A minibinder against a MarR family regulator from Actinoplanes

The surface that the binder covers is mostly helical. One patch presents a tyrosine, an arginine and a valine just ahead of a loop bearing an aspartate, and another lies along a helix where acidic and basic side chains sit close together. The target is a DNA-binding transcriptional regulator of the MarR family from Actinoplanes, and the binder is a helical minibinder of 89 residues. All structures and binding outcomes described here are computed, and none has been measured in an experiment.

Target sequence: MAKTIPDTAEAPPSLAVSAGGYELGYLMLLAGRAVQSAVDEAAAEGGLPAVDLIALYALRVHDGLTAGMVARLLHLQQSSITALADRLERSGLITRERDREDRRRVWLRLTDEGHDLLDRCGTRIRLTVRDRFASLTPDRAAAMAGLLSSVVEPWLTDIVAGARR

Starting binder sequence: SDEETELTALTAFGVYDDAAWLLGPGGPRTNRRSRERNLRRARRRAVRFQREAIRQAAARGNAELVAEALALLAVLRRRFRKLRRRVRR

Here is the predicted structure of the unmutated complex.
Amino acid sequence: MAKTIPDTAEAPPSLAVSAGGYELGYLMLLAGRAVQSAVDEAAAEGGLPAVDLIALYALRVHDGLTAGMVARLLHLQQSSITALADRLERSGLITRERDREDRRRVWLRLTDEGHDLLDRCGTRIRLTVRDRFASLTPDRAAAMAGLLSSVVEPWLTDIVAGARR
Amino acid sequence: SDEETELTALTAFGVYDDAAWLLGPGGPRTNRRSRERNLRRARRRAVRFQREAIRQAAARGNAELVAEALALLAVLRRRFRKLRRRVRR
Repeated sequence: MAKTIPDTAEAPPSLAVSAGGYELGYLMLLAGRAVQSAVDEAAAEGGLPAVDLIALYALRVHDGLTAGMVARLLHLQQSSITALADRLERSGLITRERDREDRRRVWLRLTDEGHDLLDRCGTRIRLTVRDRFASLTPDRAAAMAGLLSSVVEPWLTDIVAGARR
Repeated sequence: SDEETELTALTAFGVYDDAAWLLGPGGPRTNRRSRERNLRRARRRAVRFQREAIRQAAARGNAELVAEALALLAVLRRRFRKLRRRVRR
């Protein structure tokens, strides 16, 4: 029994919820690290840092983002996102476009080469992730995706909503 | 190799799977013009990968693999036609 048990109406969900004797937060960490390992392997084969590959995917998902939005989505420091954008542009994987209304904002967008690299790397990642999560039936995988989406959607909305205006 | 051809075909269908998620009703919100542009681009990339798979099979002289790869191109095109109808609604 916890020292305080929050009222479900007033407190955020507790990550102390468990399944099979493990806390939800720990399970999410382990599953996330398994996915990250697949990303690391694919990125190494593609000749780029894993964080760069993740940034490229974010740019596809959101149809372009500012450097600041990428940094927020990926929890990167300013120096890290600047270096990342420079690398990706030098490699021909992204372009930079200055915002019409706020010239301090620079939009990052995928090139065709960036899309092609993501497609090839994505195949490797999907095969590895499929193998590592083979115990999930398609129905259970879809249910898990729905739950995770409900958790992350508010974060994504906050980050992306400002850019859309 | 046959493995290379299979990986290339998996990549082509991976492009479709990603596009179906991103441009479907449960995907991120984007404007209509952007969604149609991204659909056309995704289709182009997917078809290009599948044509490469056909070329790989042909280069090996494997007639059965060529026939299979051609059949998969038809499947891929049908899936993108269905997706386009859903995006345009």

Each design is made from the best one so far, called the reference, and is compared with it. Mutations always refer to the binder.

Arg37Gly removes a side chain from the binder's second helix that forms a salt bridge with target Asp63. In this variant, the predicted interaction with the target is essentially preserved. Gly37 makes no lasting contact, which suggests that the bridge contributes little, as is common for ion pairs exposed to water. The starting design remains the reference.

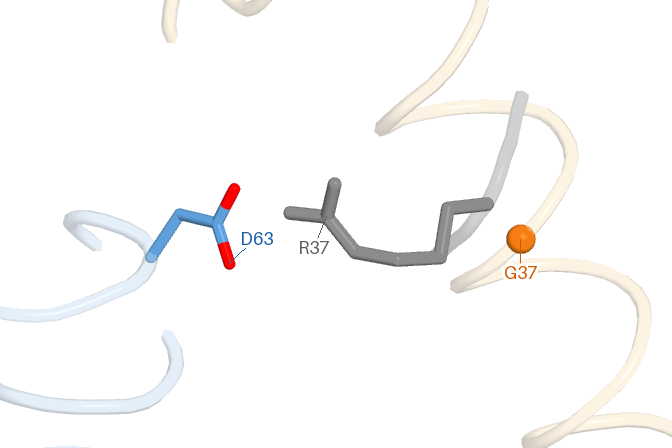
Arg37Gly beside target Asp63, with the old side chain in gray, the new one in orange and the target in blue. Here and below, any dashes link polar atoms that lie close in one sampled model; the text goes by what most predictions agree on, which may be fewer bonds.

Thr11Gln lengthens a residue in the first helix that rests against target Asp119 and hydrogen-bonds to target Thr123. Assessed against the target, the variant shows a loss in predicted affinity. Gln11 lies against target Arg120 and Thr123, but the hydrogen bond and the Asp119 contact are gone. Threonine probably holds its hydroxyl at a spacing that the longer, more flexible amide does not reproduce. Thr11 is retained.

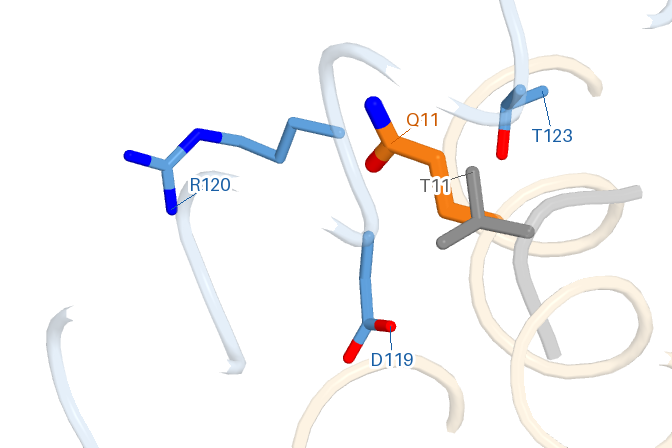
Thr11Gln with target Asp119, Arg120 and Thr123.

Pro28Phe/Arg37Ser/Phe49Val alters a loop proline touching target Val61, the arginine paired with target Asp63, and a second-helix phenylalanine lying against target Asp119 and Arg120. Computed binding shows no appreciable change from the reference. Phe28 keeps the Val61 contact and also reaches target Glu153 and Leu156, while Ser37 and Val49 lose touch with the target. Gains in the loop may offset losses in the helix, or all the effects may be small. None of these mutations is kept.

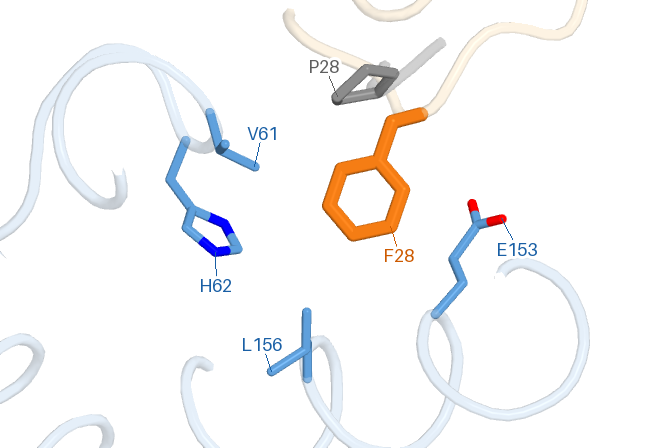
Pro28Phe with target Val61, His62, Glu153 and Leu156.

Asn38Thr replaces a second-helix residue that hydrogen-bonds to target Asp63. With it in place, the binder is expected to bind about as well as before. Thr38 has no persistent partner, and binder Arg37 now sits near the like charge of target Arg109. This link to Asp63 also appears dispensable, and the reference is unchanged.

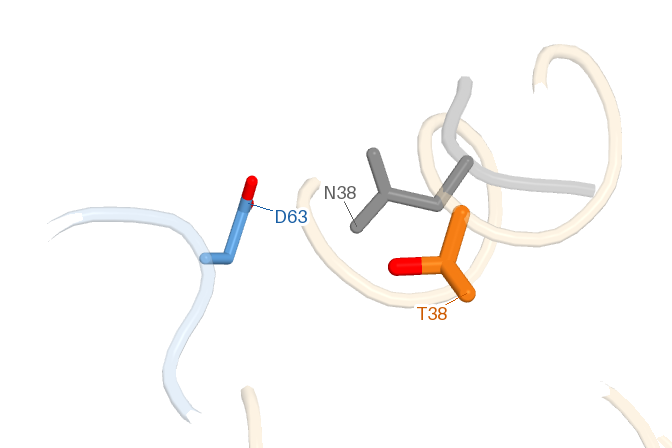
Asn38Thr with target Asp63.

Leu22Ile exchanges a first-helix leucine, which nestles against target Arg60 and Val61, for its isomer. In this variant, the modelled interaction is strengthened. Ile22 touches the same residues, so the contacts alone do not explain the gain. Branching closer to the backbone may give a snugger fit against the valine and the aliphatic stem of the arginine. This design becomes the reference.

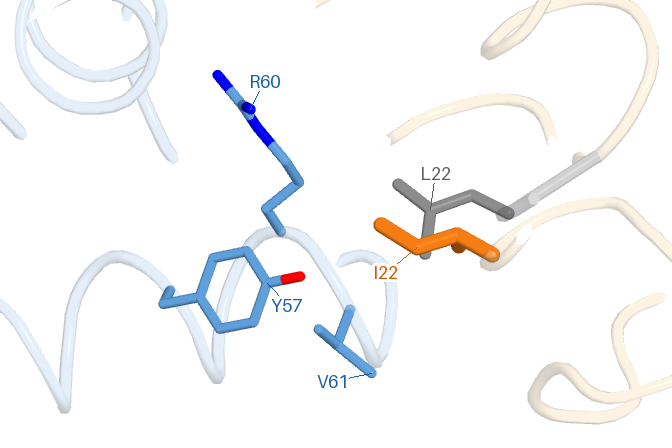
Leu22Ile with target Tyr57, Arg60 and Val61.

Val15Lys puts a long, positively charged side chain in the first helix, where valine leans on target Asp119. The variant shows a large loss in predicted affinity, and the binder can no longer be placed reliably on the target. Although lysine might seem a natural partner for aspartate, the likelier reading is that this space suits a compact side chain and cannot take a long one. Val15 stays.

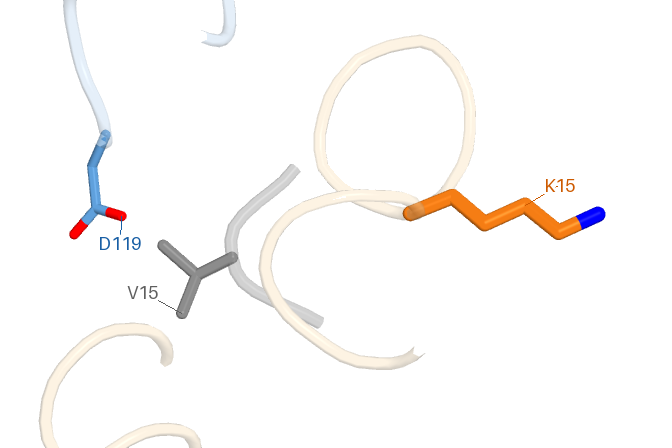
Val15Lys laid onto the reference pose, with target Asp119.

Ile22Phe introduces an aromatic ring where isoleucine meets target Arg60 and Val61. Computed binding shows a steep regression from the reference. Phe22 touches Val61 but not Arg60. Elsewhere, binder Trp21 loses its contact with target Val61 and binder Asn38 its hydrogen bond to target Asp63, although binder Asp18 gains a salt bridge with target Arg126. The ring seems to push the interface out of register. Since leucine, isoleucine and phenylalanine are all hydrophobic, size and shape probably decide among them. Ile22 is retained.

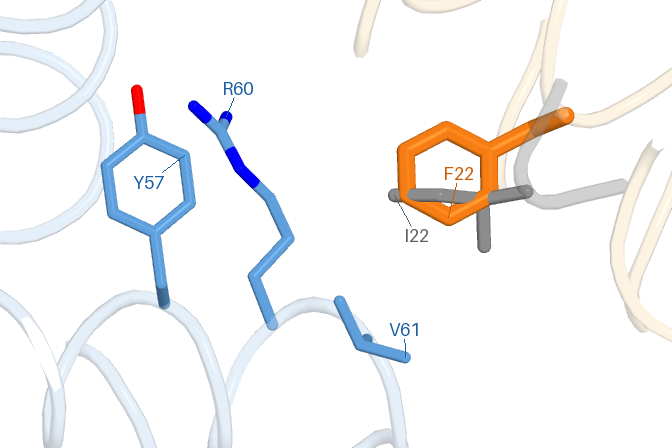
Ile22Phe with target Tyr57, Arg60 and Val61.

Trp21Ser trades a first-helix indole, which lies against target Val61, for a small polar group. With this mutation, the binder is expected to bind far more weakly. No dependable arrangement of the complex emerges, so new contacts cannot be described. Serine presumably offers too little nonpolar surface to cover the valine. The mutation is discarded.

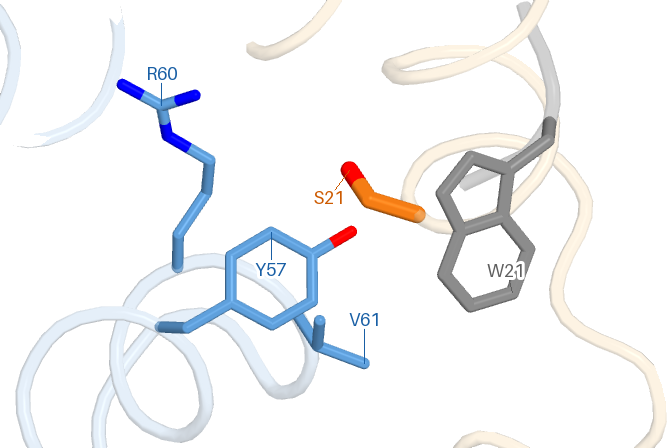
Trp21Ser laid onto the reference pose, with target Tyr57, Arg60 and Val61.

Thr11Tyr/Gly14Trp/Arg45Phe brings aromatic residues into the first and second helices. In the reference, binder Thr11 contacts target Asp119 and Thr123, and binder Gly14 just grazes target Arg126. Binder Arg45 touches target His115 and forms a salt bridge with target Asp119, while lying near the like charge of target Arg60. In this variant, the predicted interaction is greatly weakened, and the binder's position becomes uncertain. Crowding along the first helix and loss of the salt bridge are both plausible causes, but the mutations cannot be judged separately. The reference stands.

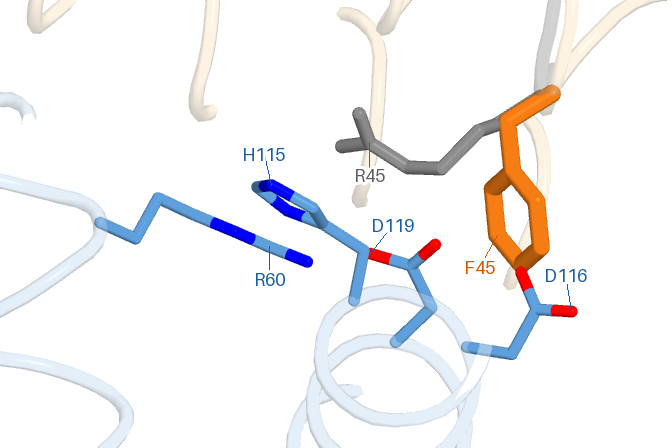
Arg45Phe laid onto the reference pose, with target Arg60, His115, Asp116 and Asp119.

Leu7Glu/Gly26Asn/Thr30Leu changes a first-helix leucine that brushes target Thr123 and Leu127, a loop glycine that only just reaches target Ser149, and a loop threonine with no regular partner. Assessed against the target, the variant shows a gain in predicted affinity. Glu7 lightly touches target Thr123 and Arg124, Asn26 settles against target Ser149 with a backbone hydrogen bond, and Leu30 meets target His62. Binder Arg29 also gains a salt bridge with target Glu153, and binder Ser34 draws against target Asp63. On the other side of the balance, binder Asn38 loses its hydrogen bond and binder Arg37 approaches target Arg109. A better-seated loop is a reasonable explanation, though no single mutation can take the credit. All three enter the reference.

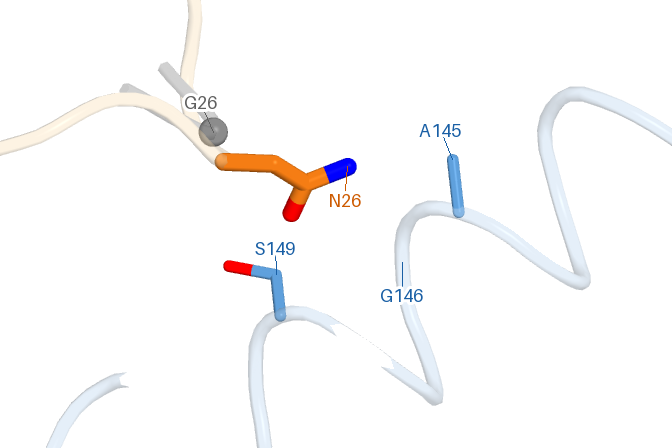
Gly26Asn with target Ala145, Gly146 and Ser149.

Phe49Trp enlarges the second-helix ring that now rests on target Asp119. Computed binding shows an improvement on the reference. Trp49 spreads across target Asp116, Asp119 and Arg120 and hydrogen-bonds to Asp119, against which binder Arg45 now also presses. The indole probably suits this charged patch because it combines a broad face with an NH donor that phenylalanine lacks. The mutation is carried forward.

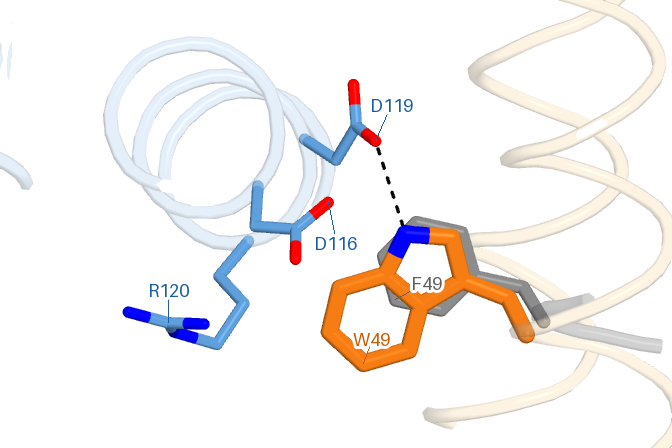
Phe49Trp with target Asp116, Asp119 and Arg120.

Asp18Tyr/Ile22Gln/Trp49Asp involves both patches. In the first helix, binder Asp18 touches and hydrogen-bonds to target Tyr57 and forms a salt bridge with target Arg60, while binder Ile22 meets target Arg60 and Val61. Binder Trp49 covers target Asp116, Asp119 and Arg120. With these mutations in place, the binder is expected to bind much worse, and it finds no well-defined position. The design removes an ion pair, makes a hydrophobic contact polar and points an acid toward other acids, any of which could be responsible. It is not kept.

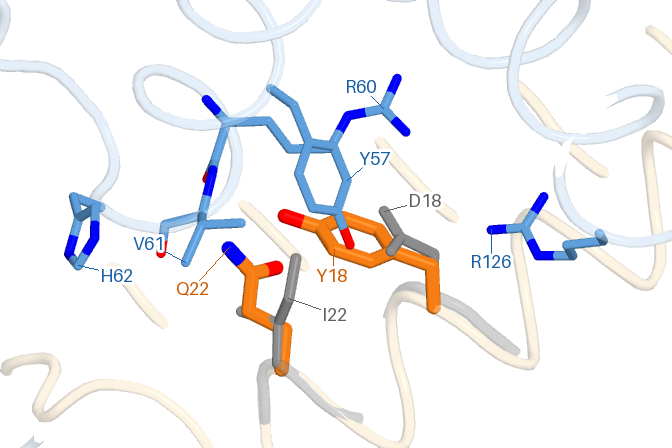
Asp18Tyr and Ile22Gln laid onto the reference pose, with target Tyr57, Arg60, Val61, His62 and Arg126.

Leu70Arg places a charge in the third helix, at a residue that makes no sustained contact with the target. In this variant, the modelled interaction is about the same. Arg70 likewise stays clear of the target, which probably explains the indifference. The reference keeps Leu70.

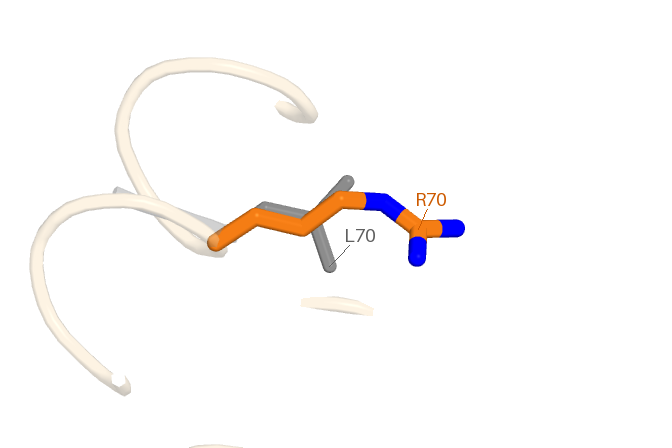
Leu70Arg, with no target residue near enough to be drawn.

Asp17Glu/Arg29Lys/Val66Ala makes conservative changes in the first helix, the loop and the third helix. Of the original residues, only Arg29 engages the target, pairing with its Glu153. The variant shows essentially no change in predicted affinity. Glu17 forms a salt bridge with target Arg126 and binder Trp21 gains a hydrogen bond to target Tyr57, but Lys29 only skims Glu153, and Ala66 remains out of contact. One ion pair may simply have been traded for another. These mutations are not adopted.

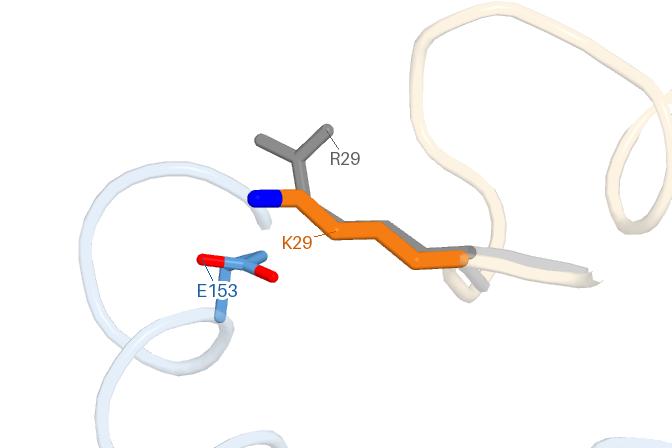
Arg29Lys with target Glu153.

Thr11Asn/Val15Tyr/Trp21Met alters the first helix where threonine meets target Asp119 and Thr123, valine meets target Asp119, and tryptophan meets target Val61. Computed binding falls far below the reference, and the modelled complex is too uncertain to yield contacts. The result agrees with the earlier single mutations at these positions, although it does not show which change matters most here. The reference is unchanged.

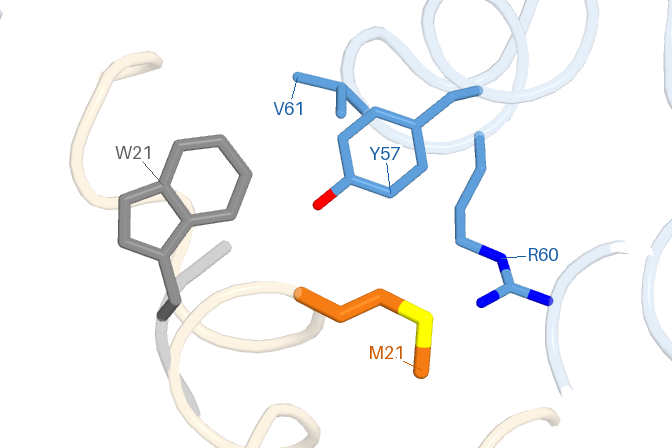
Trp21Met laid onto the reference pose, with target Tyr57, Arg60 and Val61.

The best design overall is Leu7Glu/Leu22Ile/Gly26Asn/Thr30Leu/Phe49Trp. It is predicted to bind far better than the starting design, and its interface is modelled with confidence. In this complex, binder Glu7 forms a salt bridge with target Arg124, and binder Asn26 hydrogen-bonds to the backbone of target Ala142.

Final binder sequence: SDEETEETALTAFGVYDDAAWILGPNGPRLNRRSRERNLRRARRRAVRWQREAIRQAAARGNAELVAEALALLAVLRRRFRKLRRRVRR

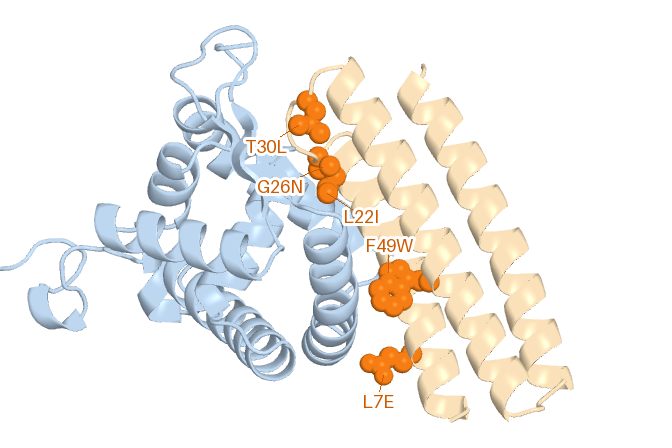
The whole final complex, with the target in pale blue, the binder in pale orange and the side chains that differ from the start as orange spheres.

The predictions favor a binder whose first helix fits this target closely. Around target Arg60 and Val61, they favor a large aromatic side chain at binder position 21 and a branched aliphatic one at 22, where isoleucine outperforms leucine and phenylalanine fares badly. Toward target Asp119 and Thr123, they favor a compact valine at 15 and a short hydrogen-bonding threonine at 11. Tryptophan at 49 serves the charged patch around target Asp119 with both surface and a donor. Binder Asp18 and Arg45 complement target Arg60 and Asp119, though neither is tested alone, and Glu7, Asn26 and Leu30 are favored as a group.

The links from binder positions 37 and 38 to target Asp63 each appear to matter little, as does position 70. The changes to avoid, by these predictions, are long or bulky side chains at positions 11 and 15, an aromatic ring at 22, and a small polar residue at 21. A nearby opposite charge is not enough to justify a mutation, since fit appears to count for more on this surface.